# Reading a binder interface, one substitution at a time

Target: dienelactone hydrolase domain-containing protein, from Cyanophyceae: MSQIEIKTTHVRVPNQDLQIEAYLAQPAREGKFAAVIVFQEIFGVNSNIREITELIAQQGYVAIAPAMYQRIAPGFTRDFSPEHLAFSPEAYQLGLQYYQQVKYAEIFSDIQAAIAYLKTLPSANRYLEDKGDDCDRELLVV
Starting design, a 65-residue minibinder: RFELVRDGGFIVVIDHDAPPELRPVYREQVDIARDARDYLRAQGDPPPMIAVPASADDADALLAR

A model of the two together, with the target as the first chain:
């Protein structure tokens, strides 16, 4: 009952000469919402990460999942196979290979670019941080 | 199935069905996410929250920092 209606879109986040593909989910209603940057798993911004991004947005956030492999393997995604209840060995091999090539400086730069992008959105809170969190854990989704 | 827990500038995404092969990667992702948060906080502006996939075991370690 706490889930809200959301809208989703694929966007490109500029970072100097790079256009970072990203998945954006946000509440469909008008308002100002805190922002969340969603880290991908080794398989890119796949259906799993898109679902996570949507679940977060349904809790009242502007959520964005930038593709961390944009310099290495643009467009790379691999999905869990429900038929085999696994990711394929090829998905693990490529995902781990690309993950090892990502550098901290590039991660931090792309996160900063995503932050700048979020600040352009009318739905994003000016400060982006949720100020309602003290020190205690809060369960959002079960 | 995912369980989402908000704490300390993170949304920890607990994947209860995660394959065991992902556990070492999840730990490294948690470390990177914490380093990213610390980097952003040093910039002087309040950063957005970071959502990071984790195992149930690693969720406690992430939140303990």
């Amino acid at each position: 009952m706490s889930q809200i209606e959301i809208k989703t879109t694929h966007v490109r986040v500029p970072n100097q000469d790079l256009q970072i593909e990203a998945y954006l989910a946000q509440p469909a209603r008008e308002g100002k919402f805190a922002a969340v940057i969603v880290f991908q798993e080794i398989f890119g911004v796949n259906s799993n990460i898109r679902e996570i991004t949507e679940l977060i947005a349904q809790q009242g956030y502007v959520a964005i999942a930038p593709a961390m492999y944009q310099r290495i393997a643009p467009g790379f995604t691999r999905d869990f196979s429900p038929e085999h209840l696994a990711f394929s060995p090829e998905a693990y091999q490529l995902g781990l290979q690309y993950y090892q090539q990502v550098k901290y400086a590039e991660i931090f730069s792309d996160i900063q670019a995503a932050i700048a992008y979020l600040k352009t959105l009318p739905s994003a809170n000016r400060y982006l941080e949720d100020k309602g969190d003290d020190c205690d854990r809060e369960l959002l989704v079960v | 199935r995912f369980e989402l827990v908000r704490d300390g500038g993170f949304i920890v995404v607990i994947d209860h069905d995660a394959p065991p092969e992902l556990r070492p990667v999840y730990r490294e992702q948690v470390d990177i996410a914490r380093d990213a948060r610390d980097y952003l906080r040093a910039q002087g502006d309040p950063p957005p929250m970071i959502a990071v996939p984790a195992s149930a075991d690693d969720a406690d370690a992430l939140l303990a920092r």

Every structure and every binding effect below is computed, not measured, and may turn out to be wrong.

## Round 1: p.Leu4Lys and p.Asp60Ala

The parent is the starting design. Its Leu4, in strand 1, packs against target Ile56 and Val141 and pairs through its backbone with target Leu140 and Val141. Asp60, in helix 2, forms a salt bridge with target Arg137. What happens when Leu4 becomes lysine and Asp60 becomes alanine?

Result: The variant ranks far lower, so the parent stays. Lys4 forms a salt bridge with target Glu138 and packs on Glu138 and Leu140, but loses Ile56 and Val141. Ala60 makes no lasting contact. A charged side chain probably suits this nonpolar patch poorly, though the lost Asp60 salt bridge could also contribute.

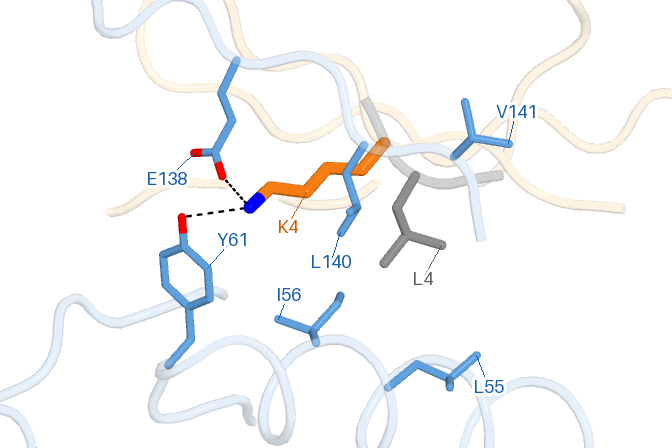
Close-up of p.Leu4Lys, with the old side chain gray, the new one orange, and target residues including Leu55, Ile56, Glu138 and Val141 blue. Dashes in these pictures mark polar contacts in a single prediction; the text follows the consensus of the predictions, so the two can differ.

## Round 2: p.Leu4Val, p.Pro19Glu, p.Glu21Leu and p.Asp45Asn

Leu4 holds the nonpolar patch just described. Pro19, in a loop, and Glu21, in helix 1, only graze target Tyr92, while loop residue Asp45 forms a salt bridge with target Lys119. How does this set of four compare with the parent?

Result: It is far inferior by the score, and the parent stays. The model finds no reliable placement, so there are no new contacts to read. Valine is smaller than leucine and asparagine lacks aspartate's charge; either loss may matter, but the round cannot separate them.

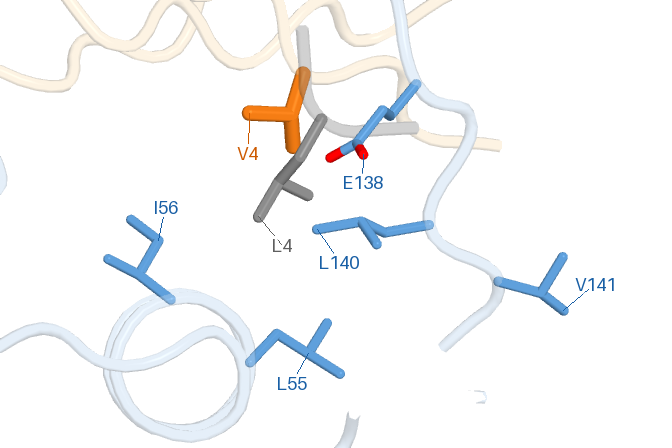
Close-up of p.Leu4Val, with target residues Leu55, Ile56, Glu138, Leu140 and Val141.

## Round 3: p.Phe2Tyr and p.Asp7Arg

Both positions lie in strand 1. Phe2 packs on target Asn48, Glu51 and Ile52; Asp7 forms a salt bridge with target Arg137. Does a hydroxyl at one site and a reversed charge at the other change the ranking?

Result: The two designs come out about level in the prediction, and the parent stays. Tyr2 hydrogen-bonds to target Asn48 and still packs on Asn48 and Ile52. Arg7 gives up Arg137, which carries the same charge, and packs on target Asp136. Gains and losses may roughly cancel.

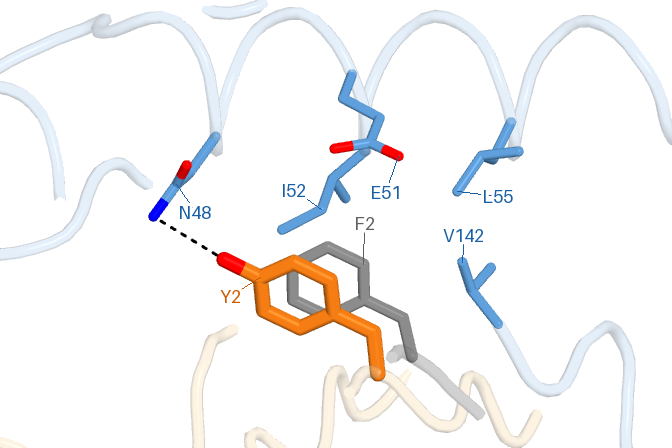
Close-up of p.Phe2Tyr, with target residues Asn48, Glu51, Ile52, Leu55 and Val142.

## Round 4: p.Glu21Thr and p.Leu63Glu

Glu21 grazes target Tyr92 from helix 1, and Leu63 packs on target Arg137 from helix 2. What do a smaller polar residue and a new negative charge do here?

Result: The variant underperforms in silico, and the parent stays. Neither new side chain keeps a steady contact. Glu63 might be expected to attract Arg137, yet no salt bridge appears, so charge does not explain the drop.

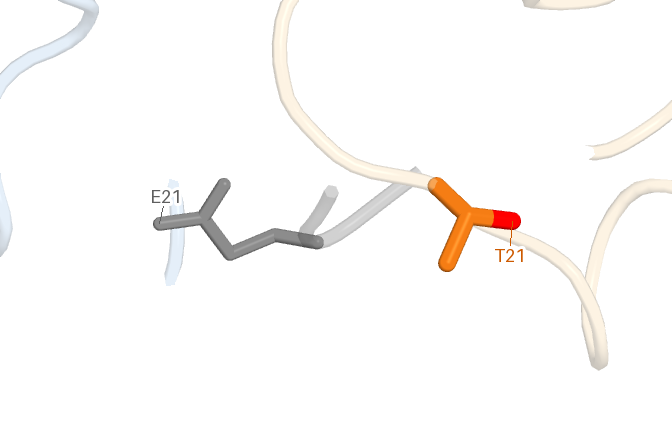
Close-up of p.Glu21Thr, where no target residue is near enough to be drawn.

## Round 5: p.Val13Leu and p.Ala33Lys

Val13, in strand 2, packs on target Ile52. Ala33, in helix 1, packs on target Phe39. How does the interface take a longer side chain at each site?

Result: This pair comes out far behind in the prediction, leaving the parent in place. No trustworthy pose emerges. A long, charged lysine may fit badly where a small alanine meets Phe39, but the effect of Leu13 is not isolated.

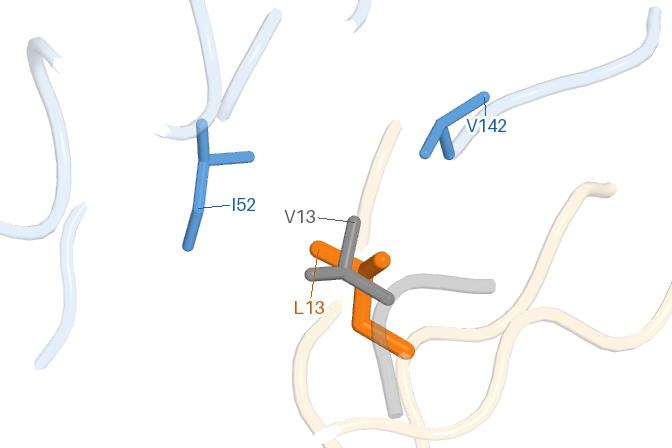
Close-up of p.Val13Leu, with target residues Ile52 and Val142.

## Round 6: p.Glu21Arg and p.Pro48Arg

Glu21 again grazes target Tyr92. Pro48, in a loop, packs against target Ala35, Ile37 and Ile115. Can arginine serve at both positions?

Result: The double variant ranks far lower, and the parent stays. The binder's position cannot be modelled with confidence. Arg48 would place a charge among three nonpolar target residues, a plausible reason, though Arg21 changes at the same time.

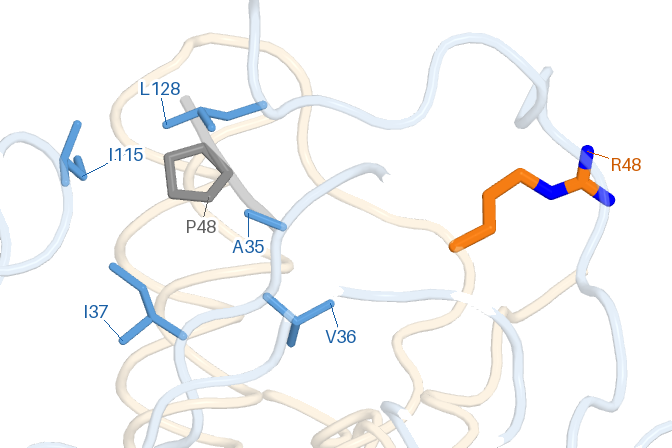
Close-up of p.Pro48Arg, with target residues Ala35, Val36, Ile37, Ile115 and Leu128.

## Round 7: p.Leu4Phe, p.Asp7Glu, p.Asp45Tyr and p.Pro46Ile

Leu4 packs on target Ile56 and Val141, Asp7 pairs with target Arg137, and Asp45 pairs with target Lys119. Pro46, in a loop, just grazes target Tyr127. Where does this set of four land?

Result: It is far inferior by the score, so the parent holds. Again there is no dependable pose. Phenylalanine keeps position 4 nonpolar but is bulkier, which may be hard to fit; the loss of charge at position 45 is another candidate.

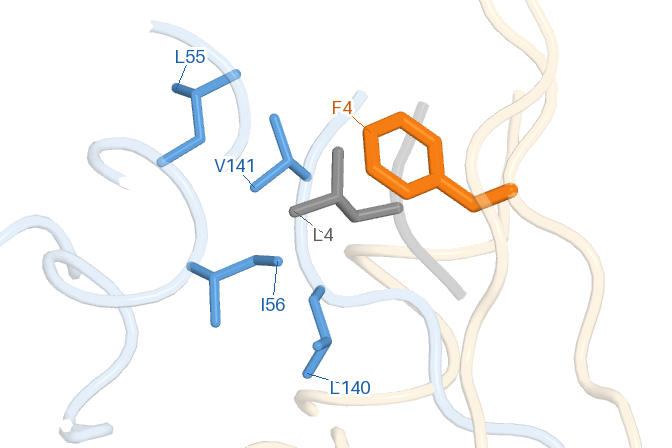
Close-up of p.Leu4Phe, with target residues Leu55, Ile56, Leu140 and Val141.

## Round 8: p.Val5Asp and p.Gly8Arg

Val5, in strand 1, packs on target Arg137. Gly8, in the loop that follows, has no steady target contact. What follows from adding one charge of each sign?

Result: The variant underperforms by a wide margin in silico, and the parent remains. Asp5 and Arg8 both lack steady contacts. Nearby, Phe2 trades target Asn48 and Glu51 for Ile56 and Leu140, and Leu4 loses Ile56. This disturbance of strand 1 may be the cost, since Asp5 finds no partner in Arg137.

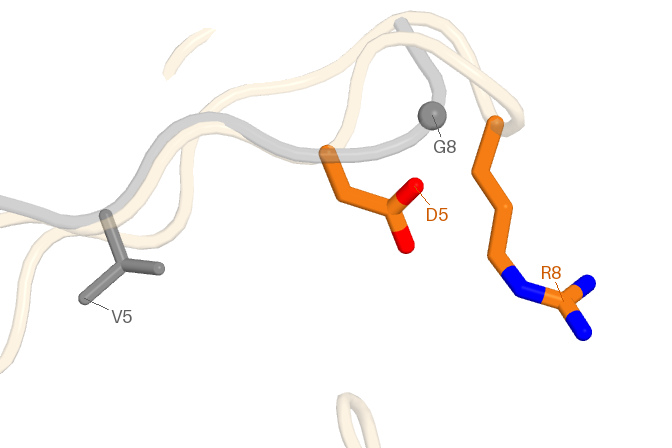
Close-up of p.Val5Asp and p.Gly8Arg, where no target residue is near enough to be drawn.

## Round 9: p.Gln29Asn and p.Ala36Val

Both residues sit in helix 1. Gln29 packs on target Tyr99, and Ala36 packs on target Phe108. What does a shorter amide do at one site, and a larger nonpolar side chain at the other?

Result: The variant ranks higher and becomes the new parent, carrying both substitutions. Asn29 hydrogen-bonds to the backbone of target Gln40 and to Tyr99, which it still packs against. Val36 reaches target Phe39, Phe108 and Ile111. Val36's extra nonpolar surface probably helps, but the two effects are not separated.

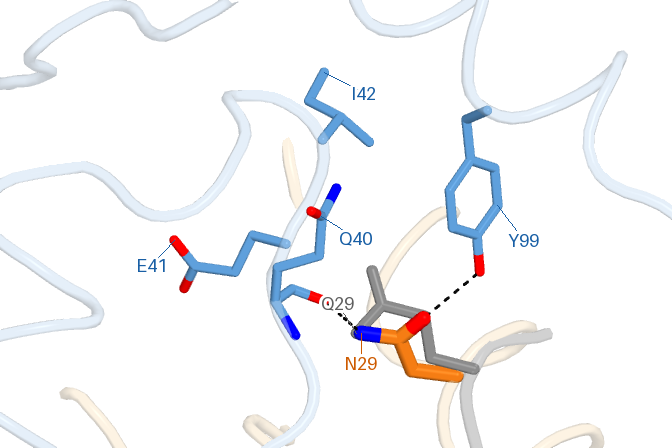
Close-up of p.Gln29Asn, with target residues Gln40, Glu41, Ile42 and Tyr99.

## Round 10: p.Phe2Tyr, p.Asp35Arg, p.Tyr39Glu and p.Pro53Thr

Phe2 packs on target Asn48, Glu51, Ile52 and Leu55. In helix 1, Asp35 hydrogen-bonds to and packs on target Tyr104, while Tyr39 packs on target Phe108 and Gln112. Pro53, in strand 3, packs on target Phe39 and Glu41. Does this set move the design up or down?

Result: It comes out ahead in the prediction, and all four substitutions enter the parent. Tyr2 keeps Glu51, Ile52 and Leu55. Arg35 still packs on Tyr104 but loses the hydrogen bond, while Glu39 gains one there and also packs on Phe108. Thr53 hydrogen-bonds to Glu41. Glu39 may make up for the polar contact lost at position 35.

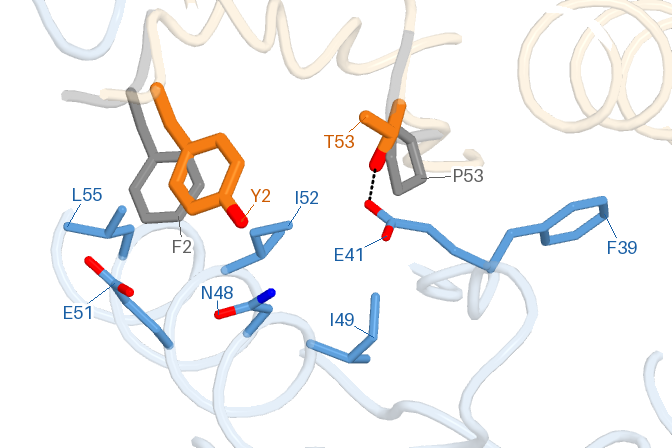
Close-up of p.Phe2Tyr and p.Pro53Thr, with target residues including Phe39, Glu41, Glu51, Ile52 and Leu55.

## Round 11: p.Val25Ser, p.Tyr26Arg and p.Met49Leu

In helix 1, Val25 packs on target Ile42 and Tyr99, and Tyr26 packs on target Glu41. Met49, in strand 3, packs on target Val36 and pairs through its backbone with target Ala35 and Ile37. How does the trio compare with the parent?

Result: It is superior by the score, and all three substitutions are carried forward. Ser25 keeps Tyr99, adding a hydrogen bond from its backbone, but loses Ile42. Arg26 forms a salt bridge with Glu41. Leu49 keeps its backbone pairing and packs on Val36, Tyr61 and Asp130. The opposite charges at Arg26 and Glu41 are a likely contributor.

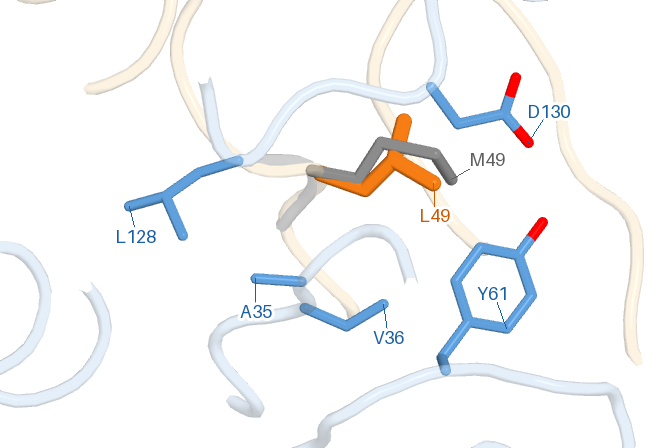
Close-up of p.Met49Leu, with target residues Ala35, Val36, Tyr61, Leu128 and Asp130.

## Round 12: p.Ser25Val, p.Arg26Tyr, p.Asn29Gln and p.Val36Ala

These restore four helix 1 residues of the starting design. In the parent, Ser25 and Asn29 engage target Tyr99, Arg26 pairs with target Glu41, and Val36 packs on target Tyr104, Phe108 and Ile111. Does the older set do as well in the newer setting?

Result: The variant ranks lower, and the parent stays. Val25 regains Ile42, and Tyr26 hydrogen-bonds to Glu41 without a salt bridge. Gln29 keeps the Gln40 backbone but loses its hydrogen bonds to Tyr99. Ala36 retains only a backbone hydrogen bond to Tyr104. Less nonpolar surface at position 36 may be part of the cost.

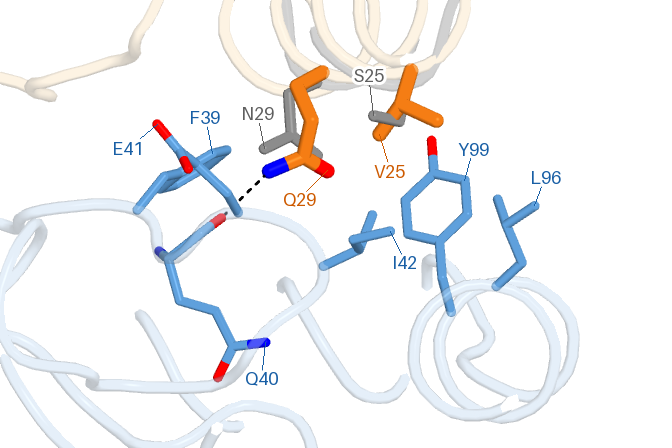
Close-up of p.Asn29Gln and p.Ser25Val, with target residues including Phe39, Gln40, Ile42 and Tyr99.

## Round 13: p.Asp7Ser and p.Ile32Leu

Asp7 now packs on target Arg137 without a salt bridge. Ile32, in helix 1, packs on target Phe39, Tyr104 and Ile107. What do these two modest changes do?

Result: Parent and variant are nearly tied in the prediction, so the parent stays. Ser7 still packs on Arg137. Leu32 keeps Phe39 and Tyr104 but exchanges Ile107 for Met68. Leucine and isoleucine are similar in size and both nonpolar, which fits the small effect.

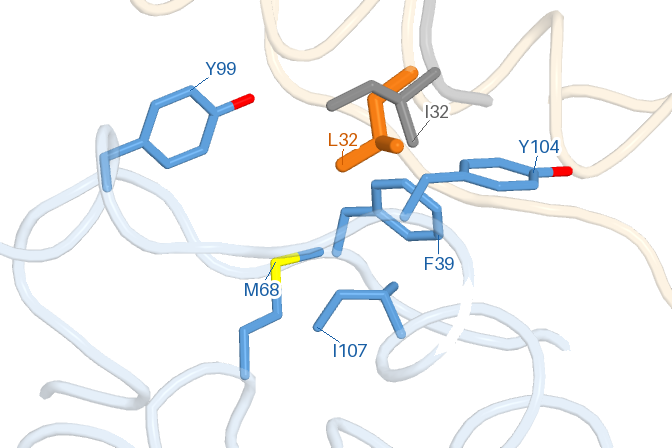
Close-up of p.Ile32Leu, with target residues Phe39, Met68, Tyr99, Tyr104 and Ile107.

## Round 14: p.Arg1Gly and p.Glu39Gly

Arg1, at the start of the chain, has no steady target contact. Glu39 hydrogen-bonds to target Tyr104 and packs on Tyr104 and Phe108. What remains when both become glycine?

Result: The variant falls far behind by the score, and the parent stays. The model gives no reliable pose. Glycine has no side chain to replace Glu39's contacts, a likely though unisolated cause.

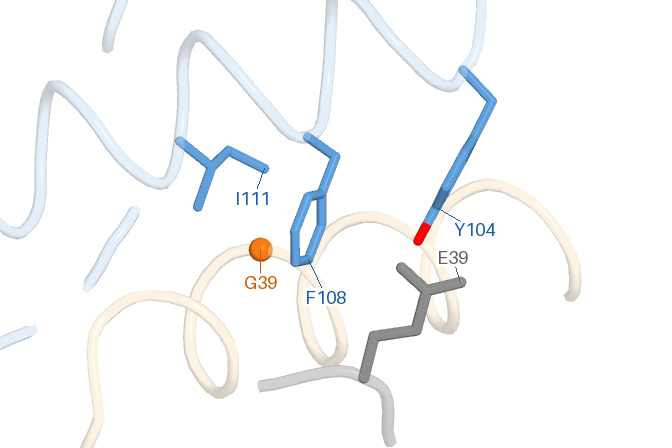
Close-up of p.Glu39Gly, with target residues Tyr104, Phe108 and Ile111.

## Round 15: p.Arg6Ser, p.Leu40Phe, p.Gln43Arg and p.Pro46Asn

Arg6, in strand 1, forms salt bridges with target Asp130 and Glu138 and a hydrogen bond to target Tyr61. In helix 1, Leu40 packs on target Phe108 and Ile115, and Gln43 grazes Phe108 and Gln112. Pro46 packs on target Glu129. How does the prediction weigh this exchange?

Result: The variant performs about as well as the parent in silico, and the parent stays. Ser6 and Asn46 hold no steady contact. Phe40 adds Ile111 to its packing, and Arg43 packs on Phe108. The larger aromatic surface at position 40 may offset some of what Arg6 gave.

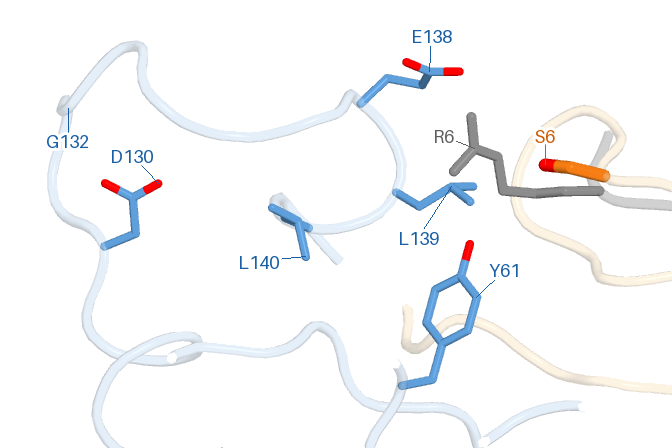
Close-up of p.Arg6Ser, with target residues including Tyr61, Asp130, Glu138 and Leu140.

## Round 16: p.Ile11Phe, p.Arg26Lys, p.Glu28Leu and p.Arg65His

Ile11, in strand 2, packs on target Val36, Ile56, Tyr61 and Leu140. Arg26 pairs with target Glu41, Glu28 packs on target Tyr99, and Arg65, at the chain's end, touches nothing steadily. Where does this combination rank?

Result: Far lower, so the parent stays. Phe11 keeps all four neighbors, Lys26 keeps the salt bridge, and Leu28 still packs on Tyr99. These direct contacts do not explain the fall. Leu4, however, loses target Ile56 and Val141, perhaps because the bulkier Phe11 disturbs it.

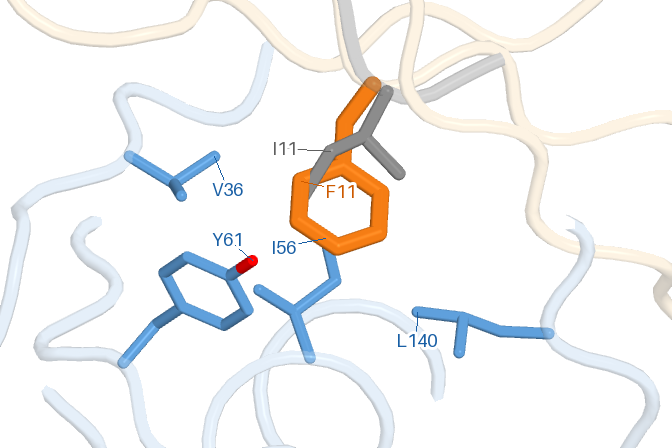
Close-up of p.Ile11Phe, with target residues Val36, Ile56, Tyr61 and Leu140.

## Round 17: p.Asp7Lys and p.Ala51Tyr

Asp7 packs on target Arg137. Ala51, in strand 3, packs on target Val38 and pairs through its backbone with target Ile37 and Phe39. What does a large aromatic at position 51 bring, alongside lysine at position 7?

Result: The variant comes out behind in the prediction, and the parent stays. Tyr51 keeps the old contacts and adds Ile52 and Ile56, while Lys7 moves to target Cys135. Tyr2 loses Glu51, Ile52 and Leu55. The bulk of Tyr51 may crowd Tyr2 away, so added packing need not be a net gain.

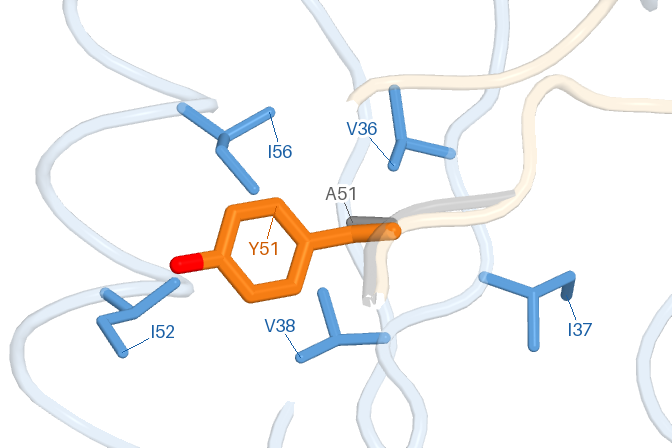
Close-up of p.Ala51Tyr, with target residues Val36, Ile37, Val38, Ile52 and Ile56.

## Round 18: p.Asp7Ser, p.Ile32Leu and p.Leu62Ala

The first two substitutions repeat an earlier pair, at sites facing target Arg137 and the Phe39, Tyr104 and Ile107 cluster. Leu62, in helix 2, has no steady target contact. Does trimming it alter the picture?

Result: The variant and the parent rank about the same, and the parent stays. Ser7 and Leu32 make the same contacts as before, and Ala62 makes none. That fits a side chain with no direct role at the interface.

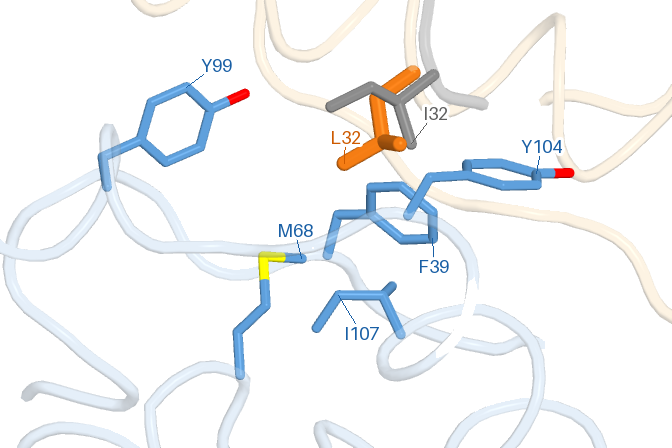
Close-up of p.Ile32Leu in the triple variant, with target residues Phe39, Met68, Tyr99, Tyr104 and Ile107.

## The overall best

The best design is the one set in Round 11, which ranks far higher than the starting design in the prediction.

Final design: RYELVRDGGFIVVIDHDAPPELRPSRRENVDIARRVRDELRAQGDPPPLIAVTASADDADALLAR

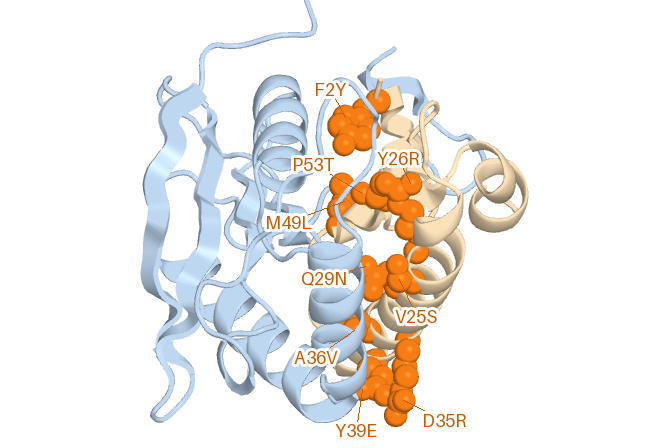
The whole final complex, with the target pale blue, the binder pale orange, and side chains that differ from the start shown as orange spheres.

## What this target wants from a binder

The predictions favor a nonpolar strand 1 anchor. Leu4 meets target Leu55, Ile56 and Val141, and each set replacing it with lysine, valine or phenylalanine ranks far lower, although other changes always came along. Position 2 favors an aromatic, and both phenylalanine and tyrosine serve. Nonpolar side chains also suit positions 11, 32, 48 and 49, with isoleucine and leucine nearly interchangeable at 32.

Along helix 1, the favored pattern mixes polar and nonpolar: Asn29 toward target Tyr99 and Gln40, Arg26 toward Glu41, Glu39 toward Tyr104, and Val36 against Tyr104, Phe108 and Ile111. These arrived in groups, so their individual shares remain uncertain.

Some positions look forgiving. Position 7 accepts serine with little change, and a set that removes Arg6's salt bridges ranks level with its parent.

The predictions advise against charge at positions 4, 33 and 48, glycine at 39, and extra bulk at 11 and 51. Each warning comes from a combined round, so each is best treated as a lead to test alone.